The binder covered a patch of a PTS EIIA type-1 domain-containing protein where methionines, phenylalanines and valines lay beside histidines and acidic side chains. The structures, like every effect on binding, came from prediction, and are presumably reasonable guesses rather than measurements.

Target sequence: MSFFKNLFNKRDPENQADINAEKEELASAGEFFPPLKGRIVPVTEVPDPVFSQKMMGDGFAIIPESGTVRSPIDGEVTNIFPTKHAISLRASDGRELLIHIGLETVSLKGEGFTALVKDGDRVKKGDRLVKVDFALVARRVPSTITSIVFTNLKDGEKVVIEGNQVSIKNDD

Starting minibinder: MELSEEERRENAEILKILARGMAQGMFPARMARRLLRRYGLDDPSRVRITDEDFEELERIKRGLDPEQAEVLEEVIEALRRGR

Here is the predicted structure of the unmutated complex.
Amino acid sequence: MSFFKNLFNKRDPENQADINAEKEELASAGEFFPPLKGRIVPVTEVPDPVFSQKMMGDGFAIIPESGTVRSPIDGEVTNIFPTKHAISLRASDGRELLIHIGLETVSLKGEGFTALVKDGDRVKKGDRLVKVDFALVARRVPSTITSIVFTNLKDGEKVVIEGNQVSIKNDD
Amino acid sequence: MELSEEERRENAEILKILARGMAQGMFPARMARRLLRRYGLDDPSRVRITDEDFEELERIKRGLDPEQAEVLEEVIEALRRGR
């Protein structure tokens, strides 16, 4: 990213070189590709009890710094909600994931969300799923914190965050 | 298994949390049904529900899409039968 060629130092989400650069920046040898550029926090920090009490399963959250939501896994899109604020995925290994973008974002009725995939599409780690206008979203909803929940964890599995890497471990 | 009155009141709060989550589009109807059954929230012996709670659940249901509304209606009907 060239600091002096861009006064605002912003990436263009429609520019292919910037799209590729962000994907490479986020690339990880870890178990899951980070679905957003941002700060990874425990799911217990989400200010809604459905997420923070792990009612749907353990997970993690991201406080977003950019608006491109990417697939954490190789697998399939199982459901994109009509308002595009939440996406369900199934990994090739059978893990089920739900990505819920922000809080109360269903109230935006799709404004600020652009789906780049549809139900049944196959995806690979880092593939773009949804473009989000977080400037608009942040003005209209209580939080942009984005939750990633593993909805079919086995007993004893938990999510572990180590720096910027997320993994699932057993409590042996 | 007998739940205390406090536990049955807590289950009413869980039900309202999940119903509000349905209204906020936090999960699809299939997951909503799975969560409601996991916590036993359609069982009147496990949930202490007030008239005010029913009013909130009915209000939430009226705002849901048909598939979600059916899930919540089944719970409401089960809890009414146990009053």
């Amino acid at each position: 990213m060239s600091f002096f060629k861009n006064l605002f130092n912003k990436r263009d989400p429609e520019n292919q070189a910037d799209i590729n650069a962000e994907k490479e920046e986020l690339a990880s040898a870890g178990e899951f590709f980070p679905p957003l550029k941002g700060r990874i926090v425990p799911v217990t920090e989400v200010p809604d009890p459905v997420f923070s009490q792990k009612m749907m399963g353990d997970g993690f959250a991201i406080i977003p710094e950019s608006g491109t939501v990417r697939s954490p896994i190789d697998g399939e899109v199982t459901n994109i909600f009509p308002t595009k604020h939440a996406i369900s995925l199934r990994a090739s290994d059978g893990r089920e994931l739900l990505i819920h973008i922000g809080l109360e974002t269903v109230s935006l009725k799709g404004e600020g969300f652009t789906a780049l995939v549809k139900d049944g599409d196959r995806v690979k780690k880092g593939d773009r799923l949804v473009k989000v206008d977080f400037a608009l979203v942040a003005r209209r909803v209580p939080s942009t914190i984005t939750s990633i929940v593993f909805t079919n964890l086995k007993d004893g599995e938990k999510v572990v965050i180590e720096g910027n890497q997320v993994s699932i471990k057993n409590d042996d | 298994m007998e739940l205390s009155e406090e536990e049955r009141r807590e289950n009413a709060e869980i039900l309202k949390i999940l119903a509000r989550g349905m209204a906020q589009g936090m999960f699809p109807a299939r997951m909503a049904r799975r969560l409601l059954r996991r916590y036993g929230l359609d069982d009147p012996s496990r949930v202490r529900i007030t008239d005010e709670d029913f009013e909130e659940l009915e209000r939430i249901k009226r705002g849901l899409d048909p598939e979600q509304a059916e899930v919540l209606e089944e719970v409401i009907e089960a809890l009414r039968r146990g009053r």

The binder met this surface with its first two helices and the loop between them. Below, substituted positions are the binder's, and the residues they touched are the target's. The starting design was the initial parent.

The first variant made two loop substitutions, G to M at position 25 and M to Q at position 26. The glycine backbone had hydrogen-bonded to H85, and the methionine had rested against D48, V50, F51 and H100. Predicted affinity decreased sharply, and no reliable pose emerged. A polar amide may have been a poor fit beside V50 and F51, though the two effects could not be separated.

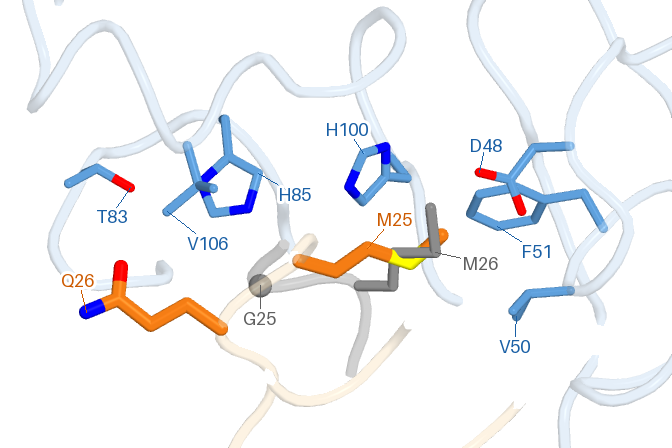
G to M at position 25 and M to Q at position 26 near target V50, F51, H85 and H100, with old side chains gray, new ones orange and target residues blue. Here and below, any dashes link polar atoms that lie close in one sampled model; the text follows the consensus of the predictions, so the two can differ.

Next came L to I at position 18, which had touched M55, and M to Y at position 31, which had touched M56 and T151. This variant was predicted to bind much more weakly. Both new residues kept those partners, and the tyrosine added a hydrogen bond to T151, so the contacts did not explain the loss.

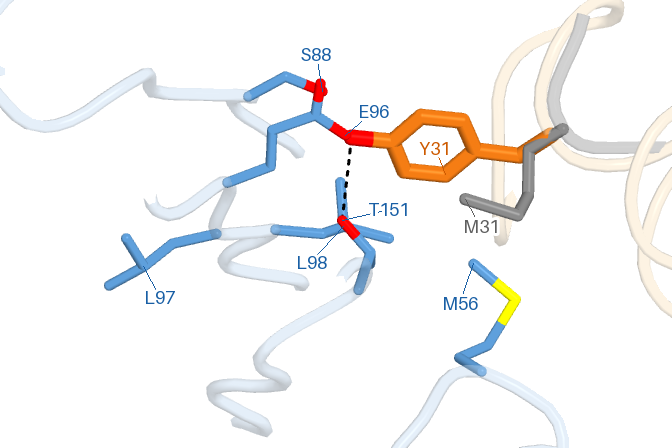
M to Y at position 31, with target M56, E96, L98 and T151.

L to H at position 18 was paired with Y to M at position 39, in the second helix. The leucine had leaned on M55, which the tyrosine only grazed. Predicted affinity decreased greatly, and the binder's placement became uncertain. Histidine, more polar and differently shaped, may have covered the target methionine less well.

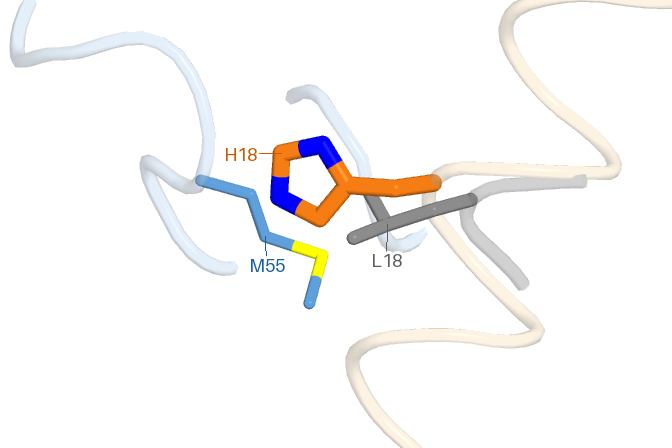
L to H at position 18, beside target M55.

In the first helix, I to L at position 14 accompanied Q to I at position 24. The isoleucine had no lasting target contact, while the glutamine had brushed D48, H85, H100, E104 and V106. The variant was predicted to bind far more weakly and had no dependable pose. A branched hydrocarbon at 24 may have been ill suited to those mostly polar neighbors.

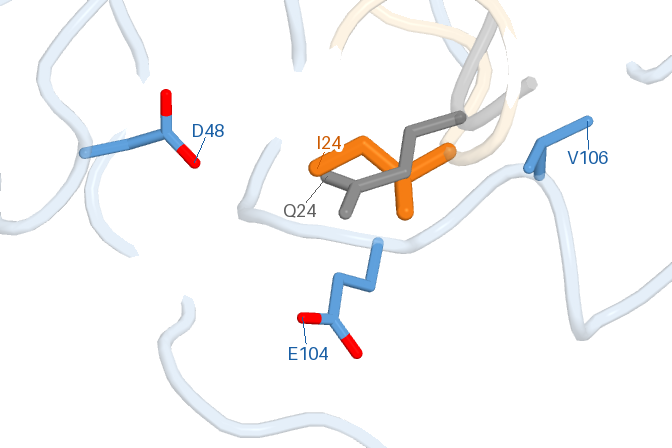
Q to I at position 24, near target D48, E104 and V106.

Another variant combined I to F at position 17, Q to E at position 24 and P to M at position 28. The isoleucine had lain against P49 and M55, the glutamine had made only glancing contacts, and the proline had sat on F81. A large decrease in predicted affinity followed, along with a different pose. The phenylalanine now met D48, V50 and F51, and the methionine met M56 and F81. The glutamate touched F81, H85 and V106, hydrogen-bonding to the histidine. These contacts apparently did not make up for leaving the original arrangement.

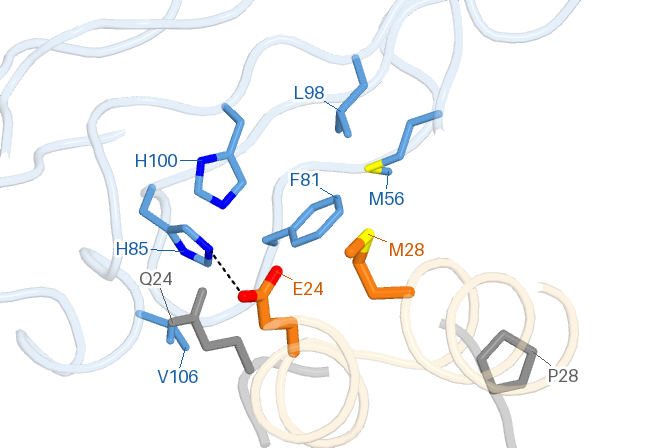
Q to E at position 24 and P to M at position 28 near target M56, F81, H85 and V106, with the old binder superposed on the new pose.

I to Y at position 17 and G to Q at position 25 replaced the residues that contacted P49 and M55 and bonded to H85, respectively. The binder was predicted to bind much more weakly and could not be placed with confidence. Both substitutions at 17 so far had been aromatic, suggesting that a ring was too bulky there, though neither came alone.

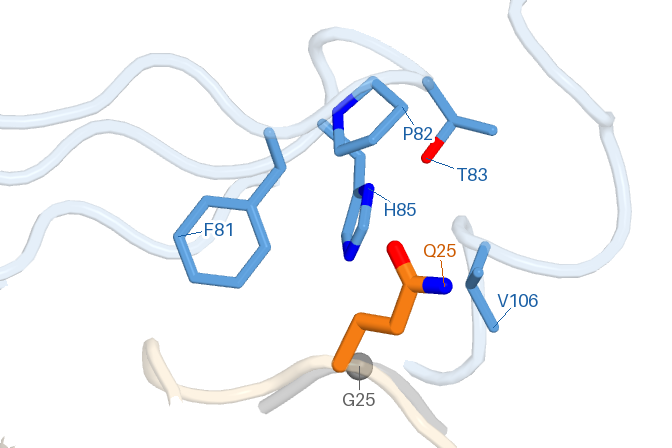
G to Q at position 25, near target F81, H85 and V106.

G to M at position 25 returned, now with P to Y at position 28, at the residues facing H85 and F81. Predicted affinity stayed about the same, and the parent was retained. The methionine kept the backbone bond to H85 and reached F81, P82 and V106. The tyrosine lay against F81 and N79, hydrogen-bonding to the latter, and the binder's Q24 settled against E104. Since methionine could be accommodated at 25, the substitution at 26 became the likelier cause of the first variant's loss.

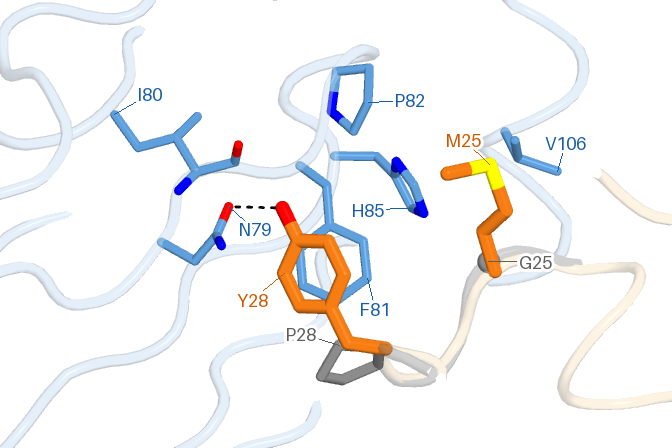
G to M at position 25 and P to Y at position 28, with target N79, F81, P82, H85 and V106.

Q to T at position 24, M to P at position 26 and F to Y at position 27 came together. The glutamine had been peripheral, the methionine had spanned D48, V50, F51 and H100, and the phenylalanine had covered V50 and M56. Predicted affinity decreased steeply, with no convincing pose. Proline could not match methionine's reach and may also have distorted the loop.

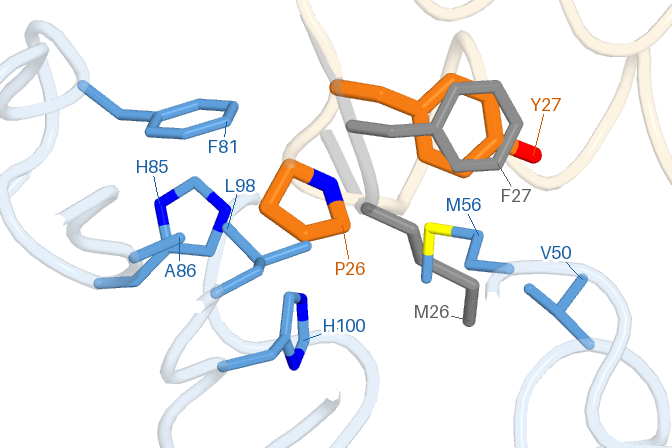
M to P at position 26 and F to Y at position 27 near target V50, M56, F81 and H100, with the variant overlaid on the earlier pose.

The following variant carried A to L at position 23, M to L at position 31 and G to R at position 63. The alanine had skimmed V106, the methionine had contacted M56 and T151, and the glycine, in the third helix, had no steady partner. It was predicted to bind more tightly and became the parent. Contacts at all three positions were essentially unchanged and offered no explanation. Arginine favors a helix more than glycine does and may have steadied the fold, but no substitution was isolated.

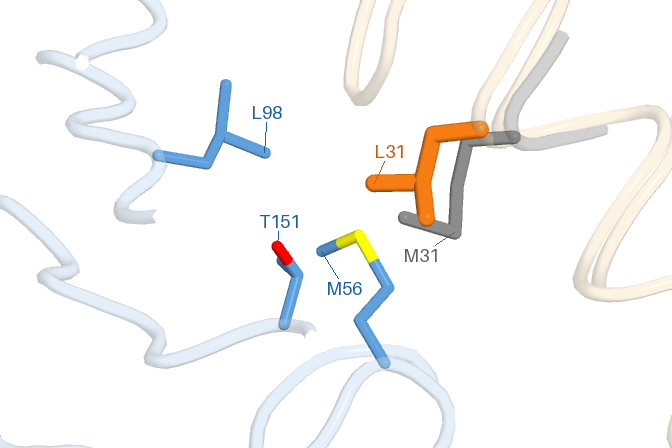
M to L at position 31, with target M56, L98 and T151.

That parent received L to N at position 18, F to Y at position 27 and L to K at position 35. The old residues had touched, in order, M55, the V50 and M56 pair, and M56. The variant was predicted to bind far more weakly, and its pose was unresolved. Each substitution brought a polar group to a nonpolar surface, which probably made burial more costly.

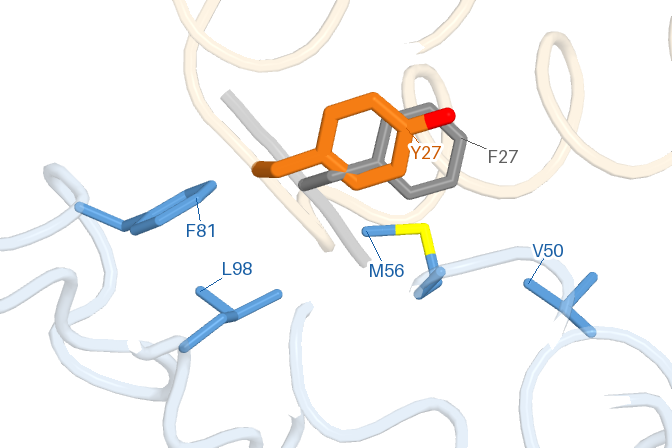
F to Y at position 27, among target V50, M56, F81 and L98.

L to I at position 18 was then combined with G to Q at position 21 and G to L at position 25. The leucine had contacted M55, the first glycine had just reached V50, and the second had bonded to H85. Predicted affinity again decreased greatly, without a trustworthy pose. A side chain at 21 may have crowded V50, although the isoleucine had also appeared in an earlier loss.

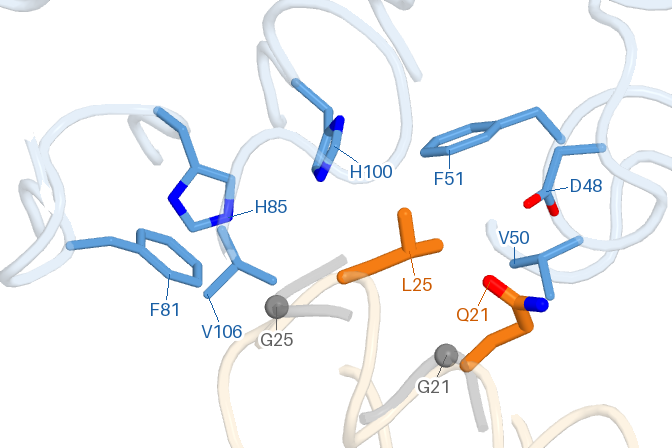
G to Q at position 21 and G to L at position 25, near target V50, F51, F81 and H85.

L to F at position 18, L to M at position 23 and Y to E at position 39 were made together. The leucines had rested on M55 and grazed V106, respectively, and in this parent the tyrosine hydrogen-bonded to the M55 backbone. This variant was predicted to bind much more weakly, and no clear pose was found. Glutamate cannot normally donate a hydrogen bond as tyrosine does, and phenylalanine may have fitted poorly against M55.

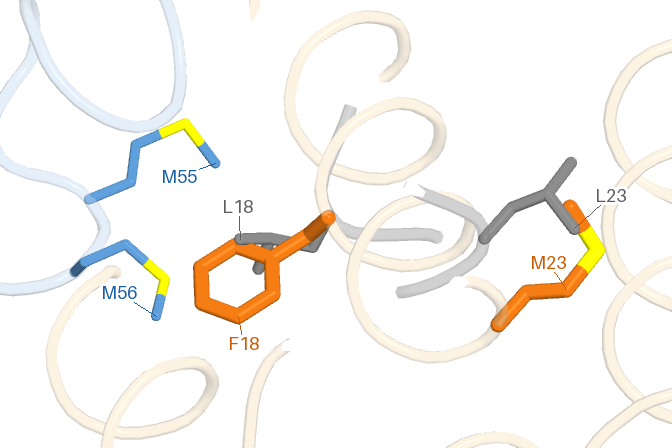
L to F at position 18 and L to M at position 23, with target M55 and M56.

I to A at position 14, which lacked a steady contact, came with P to D at position 28, which had sat on F81. Predicted affinity increased, and the variant became the parent. The aspartate stayed against F81 and hydrogen-bonded to N79, while the alanine lightly touched M55. The binder's Y39 now nestled against M55, though its F27 lost V50 and its L31 lost M56. The new bond may have helped, but tyrosine at 28 had also bonded to N79 without a net gain, so extra room from the alanine was equally plausible.

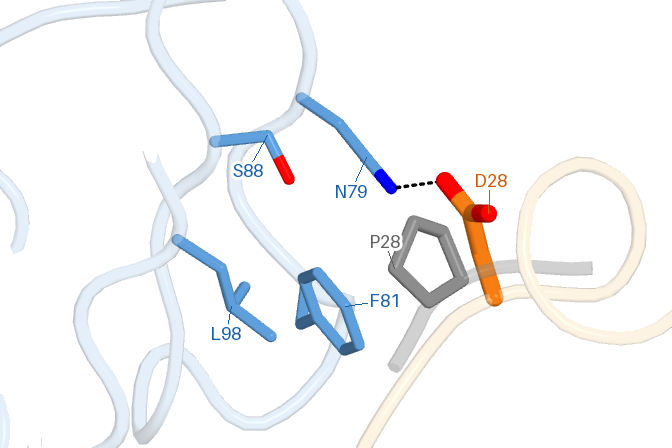
P to D at position 28, with target N79, F81, S88 and L98.

I to V at position 17 shortened the side chain on P49 and M55, and L to R at position 23 replaced one at the edge of V106. Predicted affinity was essentially unchanged, and the parent stood. Both residues kept their partners, although the binder's Y39 no longer packed against M55. Valine apparently sufficed at 17, and position 23 seemed exposed enough to accept a charge.

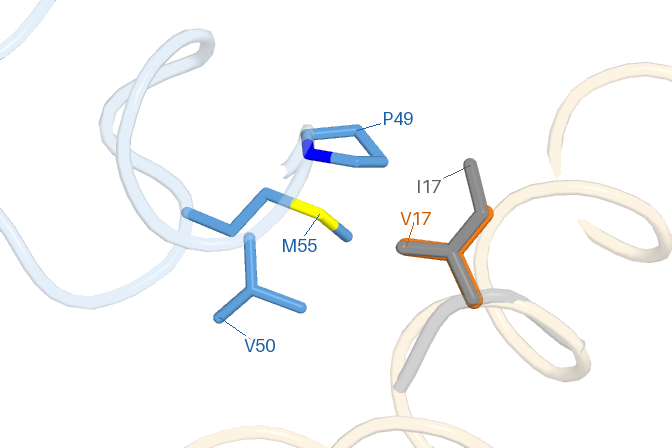
I to V at position 17, with target P49, V50 and M55.

D to E at position 28, L to Y at position 31 and L to D at position 35 altered the residues contacting N79 and F81, T151, and M56, respectively. Predicted affinity decreased heavily, leaving the pose in doubt. As with lysine earlier, a charge at 35 probably suited M56 poorly, and tyrosine at 31 had now accompanied two large losses.

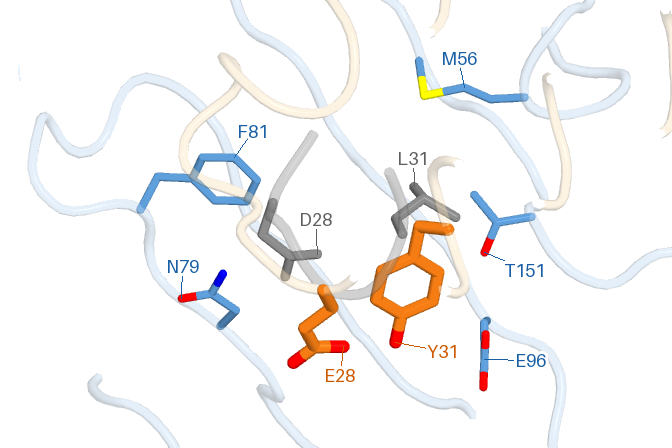
D to E at position 28 and L to Y at position 31 near target M56, N79, F81 and T151, with the variant overlaid on the earlier pose.

L to M at position 18 and F to K at position 27 replaced residues lying on M55 and M56, respectively. The variant was predicted to bind far more weakly and yielded no credible pose. Trading an aromatic ring for a charge beside M56 was a likely cause, though the methionine may have contributed.

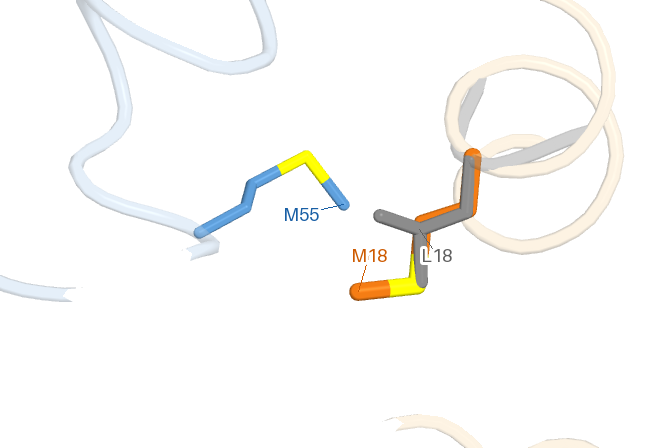
L to M at position 18 beside target M55, with the variant overlaid on the earlier pose.

The best design therefore carried I to A at position 14, A to L at position 23, P to D at position 28, M to L at position 31 and G to R at position 63. It had a confidently modelled interface and was predicted to bind more tightly than the start.

Final sequence: MELSEEERRENAEALKILARGMLQGMFDARLARRLLRRYGLDDPSRVRITDEDFEELERIKRRLDPEQAEVLEEVIEALRRGR

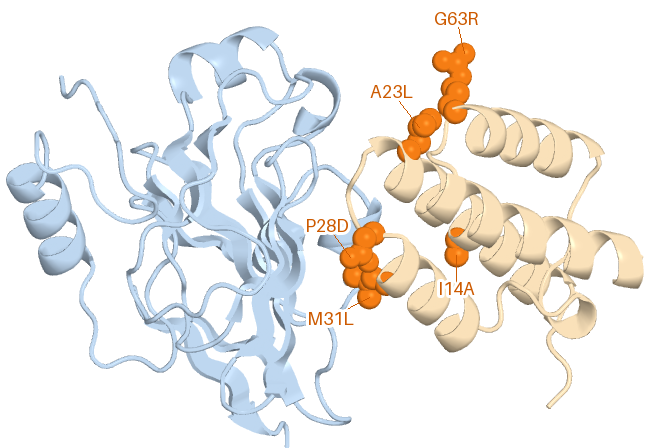
The final complex, with the target pale blue, the binder pale orange and side chains differing from the start as orange spheres.

The predictions favored nonpolar cover for the target's M55 and M56. On the binder, that meant isoleucine or valine at 17, leucine at 18 and 35, phenylalanine at 27 and tyrosine at 39, which also bonded to the M55 backbone. Methionine at 26 lay against D48, V50, F51 and H100, and leucine at 31 against T151. Polar contacts completed the interface: the backbone at 25 bonded to H85, aspartate at 28 to N79, and the binder's R34 and R38 to the T151 backbone, with R34 also forming a salt bridge to E96.

The predictions disfavored variants with aromatic rings at 17 or 31, charges at 27 or 35, or any replacement tried at 18, 21, 24, 26, 27 or 39, even a conservative one. Because substitutions always came in groups, these were cautions rather than verdicts on single residues. Positions 23 and 28 accepted the most varied chemistry, and added contacts alone did not ensure tighter predicted binding.